Engineer: The target is a helix-turn-helix transcriptional regulator from a Chloroflexota bacterium: MKTGSSAPRVWLNPVAVWELLDRLDISQNQLARLAGISPGHLSLLMNGKRSPAPGVRRRLMKALGVDDFHVLFVMERPAAADWSAETTTTPKRKKGDTQGHSE

The starting antibody Fv is: VH: EVQLVQSGAEVKKPGASVKVSCKASGYTSKLSITYWVRQAPGQGLEWIGEIFLPVLITNFNEKFKSRATLTVDTSTSTAYLELSSLRSEDTAVYYCARLSGDIYWGQGTLVTVSS VL: DIQMTQSPSSLSASVGDRVTITCKASQNTDSTGAWFQQKPGKAPKGLIRSVTTLYSGVPSRFSGSGSGTDFTLTISSLQPEDFATYYCQQKGDTTLTFGQGTKVEIK

Structure prediction before any mutation:
Amino acid sequence: MKTGSSAPRVWLNPVAVWELLDRLDISQNQLARLAGISPGHLSLLMNGKRSPAPGVRRRLMKALGVDDFHVLFVMERPAAADWSAETTTTPKRKKGDTQGHSE
Amino acid sequence: EVQLVQSGAEVKKPGASVKVSCKASGYTSKLSITYWVRQAPGQGLEWIGEIFLPVLITNFNEKFKSRATLTVDTSTSTAYLELSSLRSEDTAVYYCARLSGDIYWGQGTLVTVSS
Amino acid sequence: DIQMTQSPSSLSASVGDRVTITCKASQNTDSTGAWFQQKPGKAPKGLIRSVTTLYSGVPSRFSGSGSGTDFTLTISSLQPEDFATYYCQQKGDTTLTFGQGTKVEIK
Repeated sequence: MKTGSSAPRVWLNPVAVWELLDRLDISQNQLARLAGISPGHLSLLMNGKRSPAPGVRRRLMKALGVDDFHVLFVMERPAAADWSAETTTTPKRKKGDTQGHSE
Repeated sequence: EVQLVQSGAEVKKPGASVKVSCKASGYTSKLSITYWVRQAPGQGLEWIGEIFLPVLITNFNEKFKSRATLTVDTSTSTAYLELSSLRSEDTAVYYCARLSGDIYWGQGTLVTVSS
Repeated sequence: DIQMTQSPSSLSASVGDRVTITCKASQNTDSTGAWFQQKPGKAPKGLIRSVTTLYSGVPSRFSGSGSGTDFTLTISSLQPEDFATYYCQQKGDTTLTFGQGTKVEIK
């Protein structure tokens, strides 16, 4: 999904972050300092309340020593029902992600 | 298995500097913390500072902040502590420790500061 | 700066005894308490991190507990190899402090 304004949203995987914090025996606040973001900002990312911007994603990857984007982040997928419901003669499928997942 | 090997004992005069090395061997994670800790004769453990890999950010005990420098040479997997303006009170065994899941300690480096 | 007060400063115990060492931090340290063992002439050895988590290879007779400013190391049944000095450690956001140590001696 690499279309312009309809690009899927990116979310931080909090389980992956907790594993790495445990490996370093550091707190979430210490990670925020290492990544150059506020503790409140990191809390919103960890709780799924905010999507991390590209710069924030790069800083978190650097602070945690992660080279693979998919170790720390997941991409939101469109619901299959939303795509299949555009015909007016067929009942719309429930709004959400499409059947197709990106590879 | 990770092993940390430190440089040998040093004898210094007041006002000099010392640079202690800490070389890691065996499998080591890119994500780690290296701690520097010292122990004066008959005394407890005293934290000097720490350096985070791979970001290379440092934190220091305020007592040492003006005199201590922490560096890492990633090509040789060697951490360094440099302590300047030495005083007799700096006589101690200096330890490195590396944390990444488990914690490993170097054998210690005796630094003696005497006139 | 976090100050740490470790109690007692020393104790005498027999093999098989339950030993408890306490550590009180001057500030809440957000669950970053650790414990280390040191024998004379040797480097410290990690016992516990994150208040309760044992490092690899540490016997289950060692346990940690506590919250906020108060932390405890317990040895459920003291063994001959446990006679050593024990240090607590706490982390703040940019600081790290050791307790003064507790020497555990054979009675």

Where does it sit?

Analyst: The structures and the effect of every substitution are inferred from computational predictions, not measured. Numbering is sequential along each chain, and residues without a VH or VL label belong to the target.

The site is mostly helical, with loop residues at Asp25, Ile26 and Gly65. VH Leu31, Ile33 and Leu99 gather around Leu24, while CDR-H2 rests on Leu34, Lys62, Ala63 and Gly65. VL Arg49 forms a salt bridge with Asp22, and VL Ser50 hydrogen-bonds to Asp25. Each mutant is compared with the incumbent, the best design so far.

Engineer: What comes of VH serine 32 to aspartate, VH phenylalanine 52 to tyrosine and VL aspartate 30 to phenylalanine together?

Analyst: The mutant is predicted to weaken binding greatly. In the incumbent, VH Phe52 lies against Leu34, VH Ser32 grazes Leu24 and VL Asp30 grazes Ser27. The mutant has no reliable placement on the target, so there are no new contacts to read, and no single substitution can be blamed.

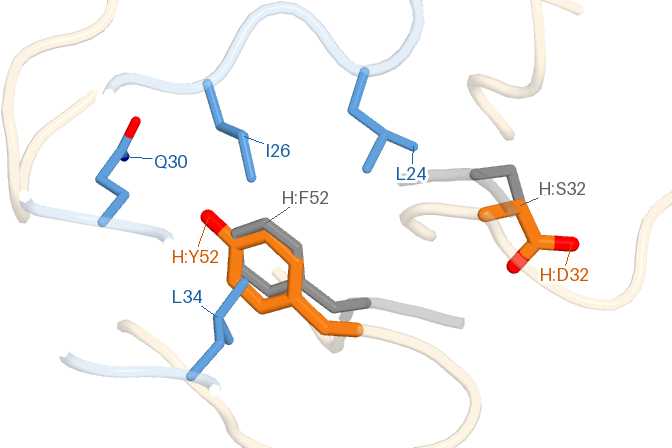
VH phenylalanine 52 to tyrosine and serine 32 to aspartate near Leu24, Ile26 and Leu34, with old side chains gray, new ones orange and target residues blue. Throughout, dashed lines are the polar contacts of just the one model drawn; the discussion ignores those that don't recur across predictions.

Engineer: And VH leucine 99 to lysine, in CDR-H3?

Analyst: That is predicted to strengthen binding, and the mutant becomes the incumbent. Leucine packs on Leu24. Lysine keeps that contact and adds packing and a salt bridge with Asp25, probably because it pairs a long hydrocarbon stem with a positive tip. VL Arg49 also gains a salt bridge with Asp25, VH Phe52 reaches Gln30 and VL Asp93 hydrogen-bonds to Ser27, while VL Lys91 loses its bond to the Asp25 backbone.

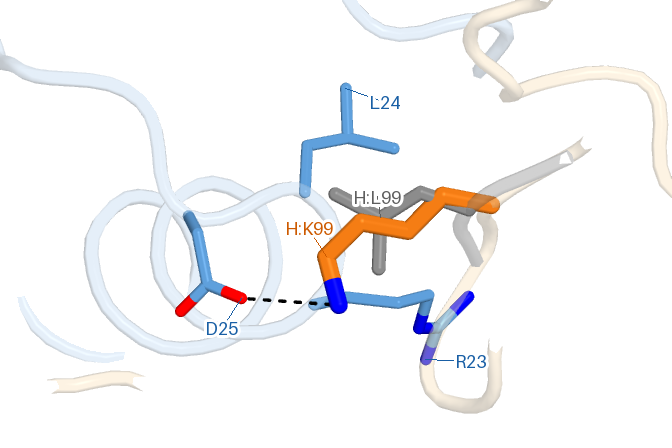
VH leucine 99 to lysine, with Arg23, Leu24 and Asp25.

Engineer: What about VH proline 54 to serine, in CDR-H2?

Analyst: It is predicted to boost binding, so serine is carried forward. Proline rests against Gly65, whereas serine hydrogen-bonds to the backbone of Ala63. Helix ends often leave backbone carbonyls exposed, and a small hydroxyl side chain plausibly suits this one.

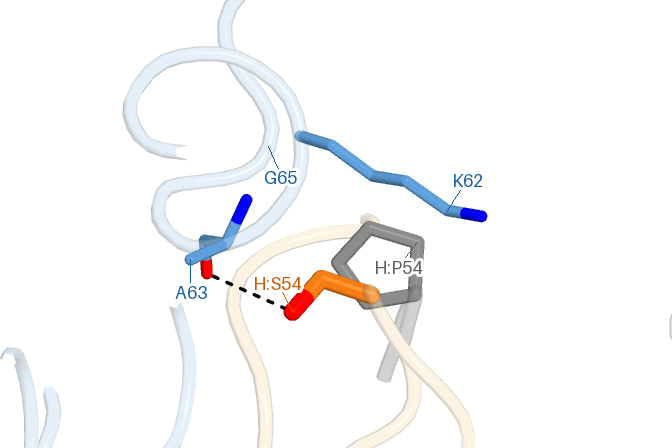
VH proline 54 to serine, with Lys62, Ala63 and Gly65.

Engineer: How does VL aspartate 93 to glutamate fare, in CDR-L3?

Analyst: Predicted binding is essentially unchanged, and the incumbent stays. Aspartate hydrogen-bonds to Ser27. The longer glutamate instead packs on Gln30 and Arg33, and its backbone bonds to Gln30. It looks like an even trade.

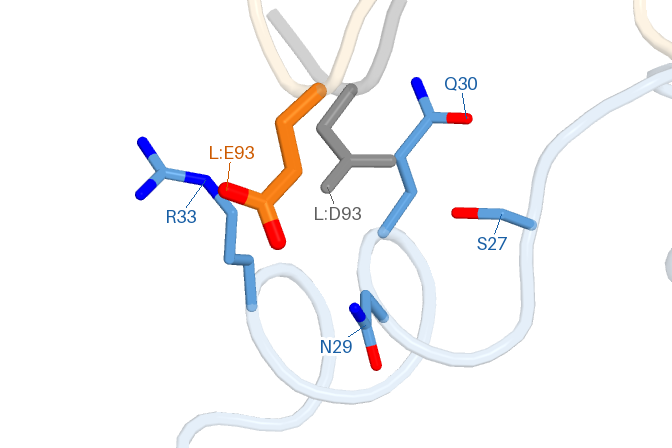
VL aspartate 93 to glutamate, with Ser27, Gln30 and Arg33.

Engineer: And VL aspartate 93 to glycine?

Analyst: This mutant is predicted to diminish binding. The hydrogen bond to Ser27 goes, and glycine only brushes Gln30. VL Asp30 now packs on Ser27, apparently without compensating. Unlike glutamate, glycine offers little in exchange, and it may also loosen the loop.

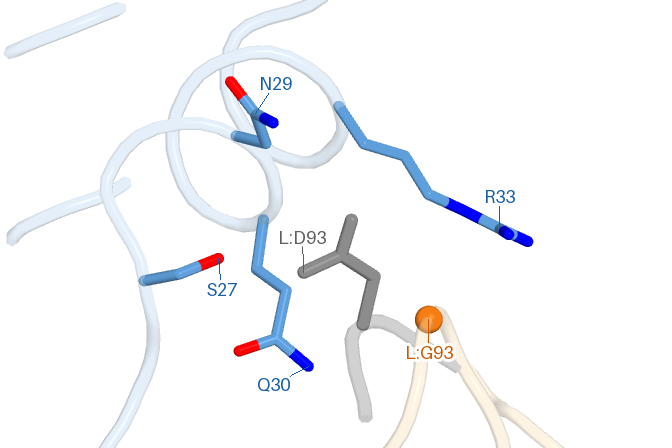
VL aspartate 93 to glycine, with Ser27, Gln30 and Arg33.

Engineer: What does VH leucine 31 to valine do, in CDR-H1?

Analyst: It is predicted to weaken binding sharply. In the incumbent, leucine packs on Leu20, Arg23, Leu24 and Leu64. Valine keeps Leu24 and Leu64 and touches Gly65, but lets go of Leu20 and Arg23, so it seems too short to fill this hydrophobic patch. VH Lys99 also leaves Leu24 and VL Arg49 loses Asp25, although VH Asn59 gains a hydrogen bond to Arg33.

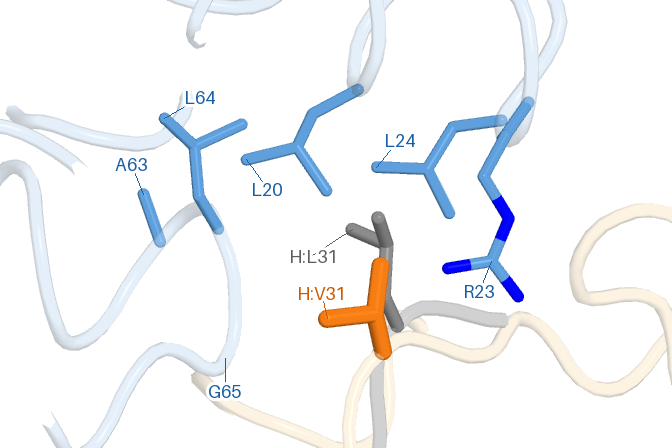
VH leucine 31 to valine, with Leu20, Arg23, Leu24 and Leu64.

Engineer: Take VH leucine 31 to isoleucine, VH serine 100 to glutamine and VL arginine 49 to lysine.

Analyst: Together they are predicted to diminish binding severely, and no dependable complex emerges. They alter the packing at VH Leu31, the light touch of VH Ser100 on Arg23 and Leu24, and the framework residue VL Arg49, which bridges Asp22 and Asp25. Isoleucine branches differently from leucine, and lysine offers fewer hydrogen bonds than arginine, but the effects cannot be separated.

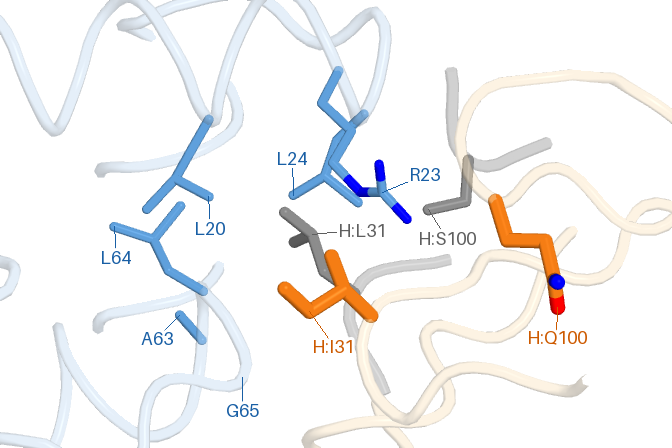
VH leucine 31 to isoleucine and serine 100 to glutamine, with Leu20, Arg23, Leu24 and Leu64.

Engineer: What happens with VH serine 54 to tyrosine?

Analyst: Binding is predicted to weaken greatly. Tyrosine packs on Lys62 and Gly65 but gives up the hydrogen bond to the Ala63 backbone, and VL Arg49 loses its packing and salt bridge with Asp25. The ring probably holds its hydroxyl too far out and may nudge the whole Fv.

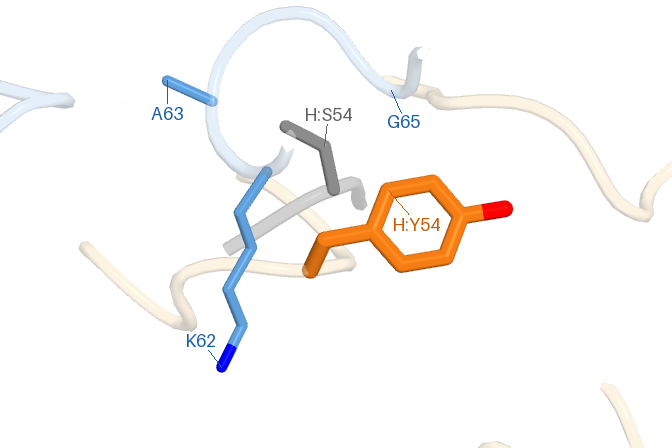
VH serine 54 to tyrosine, with Lys62, Ala63 and Gly65.

Engineer: And VH isoleucine 33 to phenylalanine, in CDR-H1?

Analyst: The substitution is predicted to diminish binding by a wide margin. Isoleucine packs on Leu24, but the ring settles on Ile26, and VH Lys99 comes off Leu24 too. VH Ser54 and VH Lys99 gain hydrogen bonds to the backbones of Lys62 and Arg23, respectively, which apparently cannot replace the lost cover on Leu24.

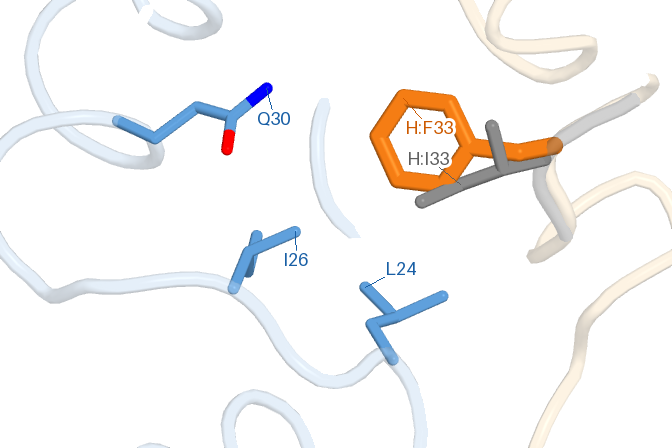
VH isoleucine 33 to phenylalanine, with Leu24, Ile26 and Gln30.

Engineer: How about VH serine 54 to phenylalanine?

Analyst: It is predicted to weaken binding drastically. The mutant cannot be positioned with confidence, so contacts offer no explanation. Phenylalanine has no hydroxyl for the Ala63 backbone and, like tyrosine, may be too bulky here.

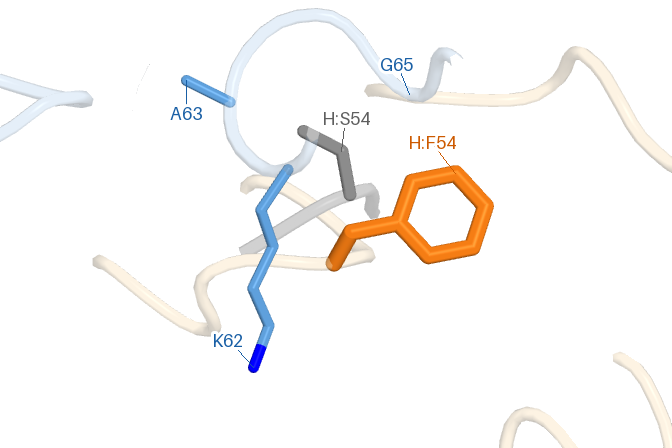
VH serine 54 to phenylalanine, with Lys62, Ala63 and Gly65.

Engineer: What of VH threonine 34 to leucine, VL lysine 91 to arginine and VL aspartate 93 to glutamate?

Analyst: The combination is predicted to strengthen binding, and all three enter the incumbent. VL Arg91 packs on Ile26, where lysine only skims Asp25 and Ile26. VL Glu93 trades the Ser27 bond for a salt bridge with Arg33 and a bond from its own backbone to Gln30. VH position 34 makes no lasting target contact either way. Glutamate alone is neutral, so the gain probably needs at least one of its companions, though which is unresolved.

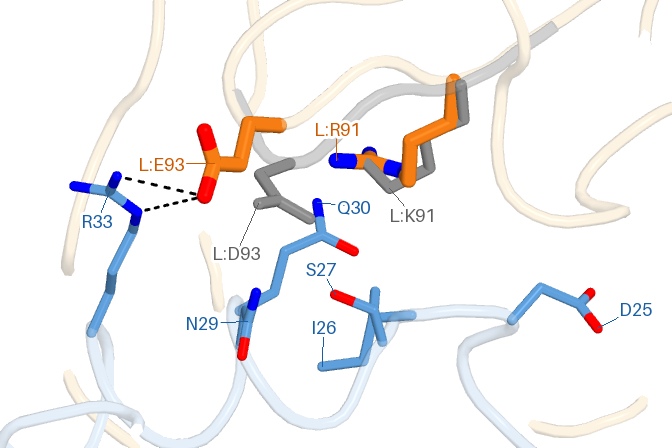
VL aspartate 93 to glutamate and lysine 91 to arginine, with Ile26, Ser27, Gln30 and Arg33.

Engineer: Consider VH leucine 31 to valine, VH phenylalanine 52 to glutamate and VH serine 100 to tryptophan.

Analyst: These are predicted to diminish binding heavily, leaving no trustworthy arrangement to inspect. In the incumbent, VH Phe52 covers Leu24, Ile26 and Leu34, an unpromising setting for a charge, and VH Ser100 only grazes Arg23 and Leu24. Valine is already costly alone, so the other two cannot be judged.

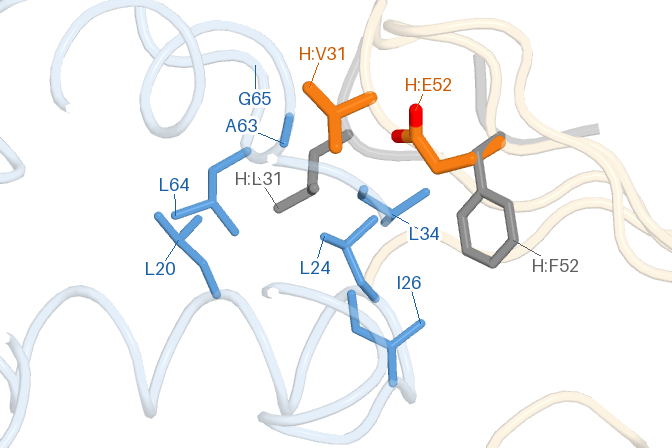
VH leucine 31 to valine and phenylalanine 52 to glutamate, with Leu20, Leu24, Ile26, Leu34 and Leu64.

Engineer: And VH leucine 31 to valine with VH serine 32 to asparagine and VH serine 100 to asparagine?

Analyst: This mutant is predicted to weaken binding markedly. Valine again misses Leu20 and Arg23, and the asparagines, like the serines, hardly reach the target. VH Phe52 leaves Leu24, and VL Arg49 loses Asp25 while packing on Asp22. VH Ser54 gains a bond to the Lys62 backbone. Much of this resembles valine alone.

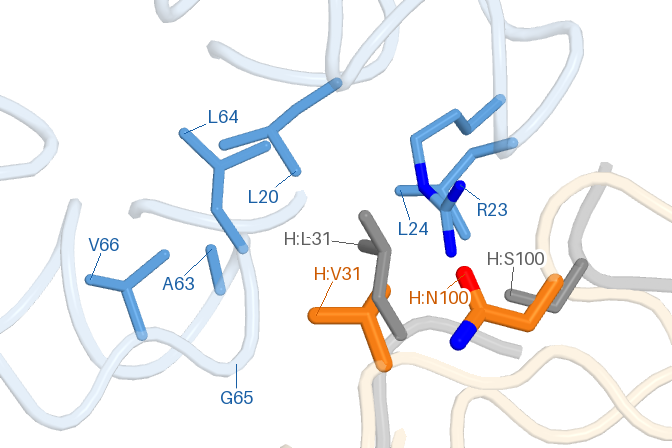
VH leucine 31 to valine and serine 100 to asparagine, with Leu20, Arg23, Leu24 and Leu64.

Engineer: What does VH isoleucine 33 to threonine give?

Analyst: It is predicted to diminish binding steeply, and the model finds no convincing fit. Threonine keeps the branching but is smaller and polar, so it presumably covers Leu24 poorly. Together with phenylalanine, it suggests that this position needs both the right shape and a hydrophobic surface.

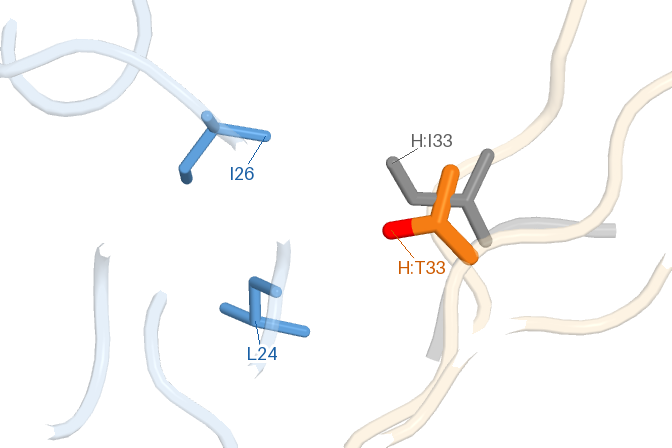
VH isoleucine 33 to threonine, with Leu24 and Ile26.

Engineer: And VH serine 54 to aspartate?

Analyst: Binding is predicted to weaken a great deal. Aspartate loses the Ala63 bond and only brushes Lys62 and Gly65. A carboxylate cannot donate a hydrogen bond to a backbone carbonyl, which may be why. Packing is also lost between VH Leu31 and Arg23, VH Phe52 and Leu24, and VL Arg49 and Asp25, despite new contacts with Asp22 and Arg33.

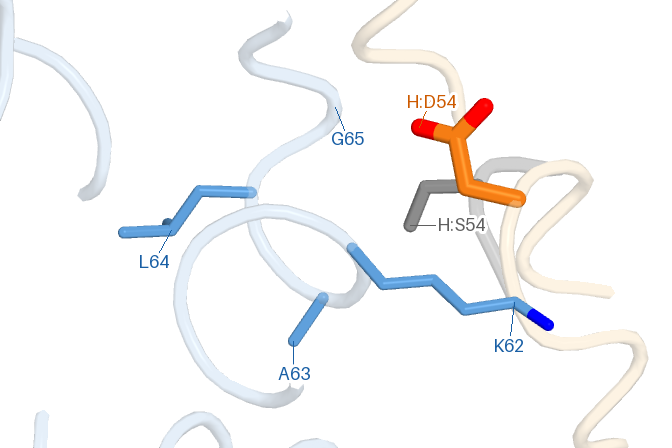
VH serine 54 to aspartate, with Lys62, Ala63 and Gly65.

Engineer: How do VH phenylalanine 52 to tyrosine, VL tyrosine 55 to phenylalanine and VL arginine 91 to leucine fare?

Analyst: Jointly they are predicted to diminish binding greatly. VH Tyr52 keeps Ile26 and Leu34 but loses Leu24. VL position 55 loses its faint touch on Asp25. VL Leu91 lies on Asp25 instead of Ile26, and VH Lys99 stops packing on Asp25. Swapping a positive side chain for a nonpolar one beside that acid may hurt, but no substitution is isolated.

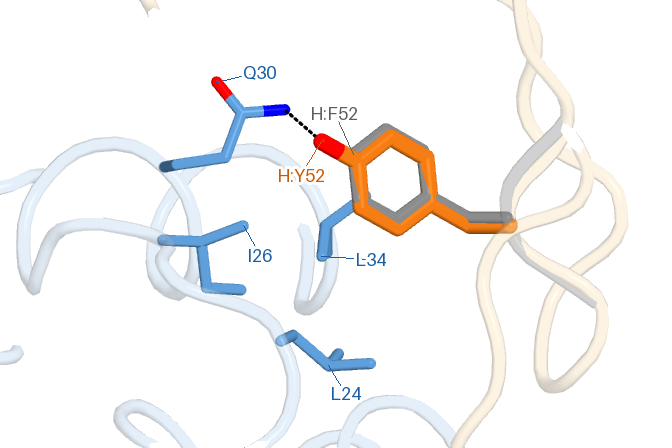
VH phenylalanine 52 to tyrosine, with Leu24, Ile26 and Leu34.

Engineer: What about VH leucine 31 to serine, VH serine 54 to alanine and VL glutamate 93 to phenylalanine?

Analyst: The set is predicted to weaken binding severely. VH Ser31 exchanges leucine's broad packing for a hydrogen bond to the Leu64 backbone, and VH Ala54 loses the Ala63 bond. VL Phe93 packs on Asn29 and Arg33 without glutamate's salt bridge or Gln30 bond. VH Phe52 also leaves Leu24 and VL Arg49 leaves Asp25, while VH Asn59 bonds to Arg33. Any of these losses could contribute.

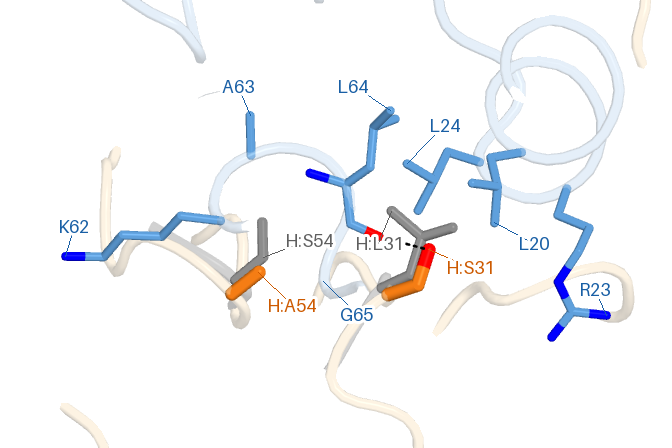
VH leucine 31 to serine and serine 54 to alanine, with Leu20, Leu24, Ala63 and Leu64.

Engineer: Which design comes out best overall?

Analyst: The incumbent carrying VH Leu34, Ser54 and Lys99 with VL Arg91 and Glu93. These substitutions are predicted to boost binding far beyond the start, with a confidently modelled interface.

Its sequence is: VH: EVQLVQSGAEVKKPGASVKVSCKASGYTSKLSILYWVRQAPGQGLEWIGEIFLSVLITNFNEKFKSRATLTVDTSTSTAYLELSSLRSEDTAVYYCARKSGDIYWGQGTLVTVSS VL: DIQMTQSPSSLSASVGDRVTITCKASQNTDSTGAWFQQKPGKAPKGLIRSVTTLYSGVPSRFSGSGSGTDFTLTISSLQPEDFATYYCQQRGETTLTFGQGTKVEIK

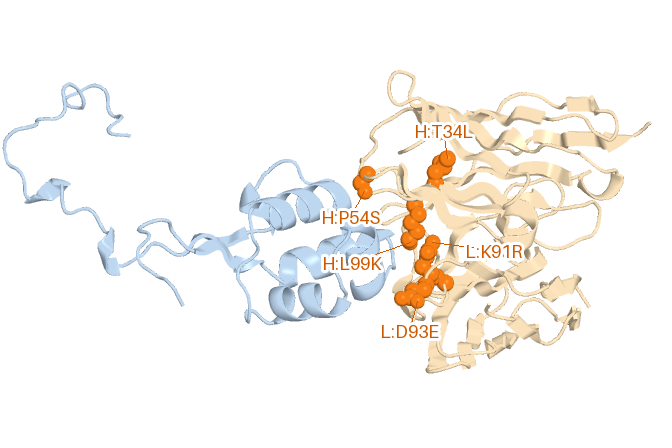
The whole final complex, with the target pale blue, the binder pale orange and the side chains that differ from the start as orange spheres.

Engineer: So what does this target want from a binder?

Analyst: The predictions favor close hydrophobic packing around Leu24, flanked by matched polar contacts. VH Leu31 reaches across to Leu20 and Leu64, VH Ile33 covers Leu24, and VH Phe52 spans Leu24, Ile26 and Leu34, though it is never varied alone.

Asp22 and Asp25 suit long, positive side chains: VH Lys99 pairs with Asp25, and VL Arg49 with both. The Ala63 backbone suits a small hydrogen-bond donor, serine, at VH 54. In CDR-L3, VL Arg91 on Ile26 and VL Glu93 facing Arg33 are favored as part of a set with VH Leu34.

The predictions argue against shortening VH Leu31, a ring or a small polar residue at VH 33, a ring or an acid at VH 54, and glycine at VL 93. New contacts at the edge do not appear to make up for loosening the hold on Leu24 and Asp25.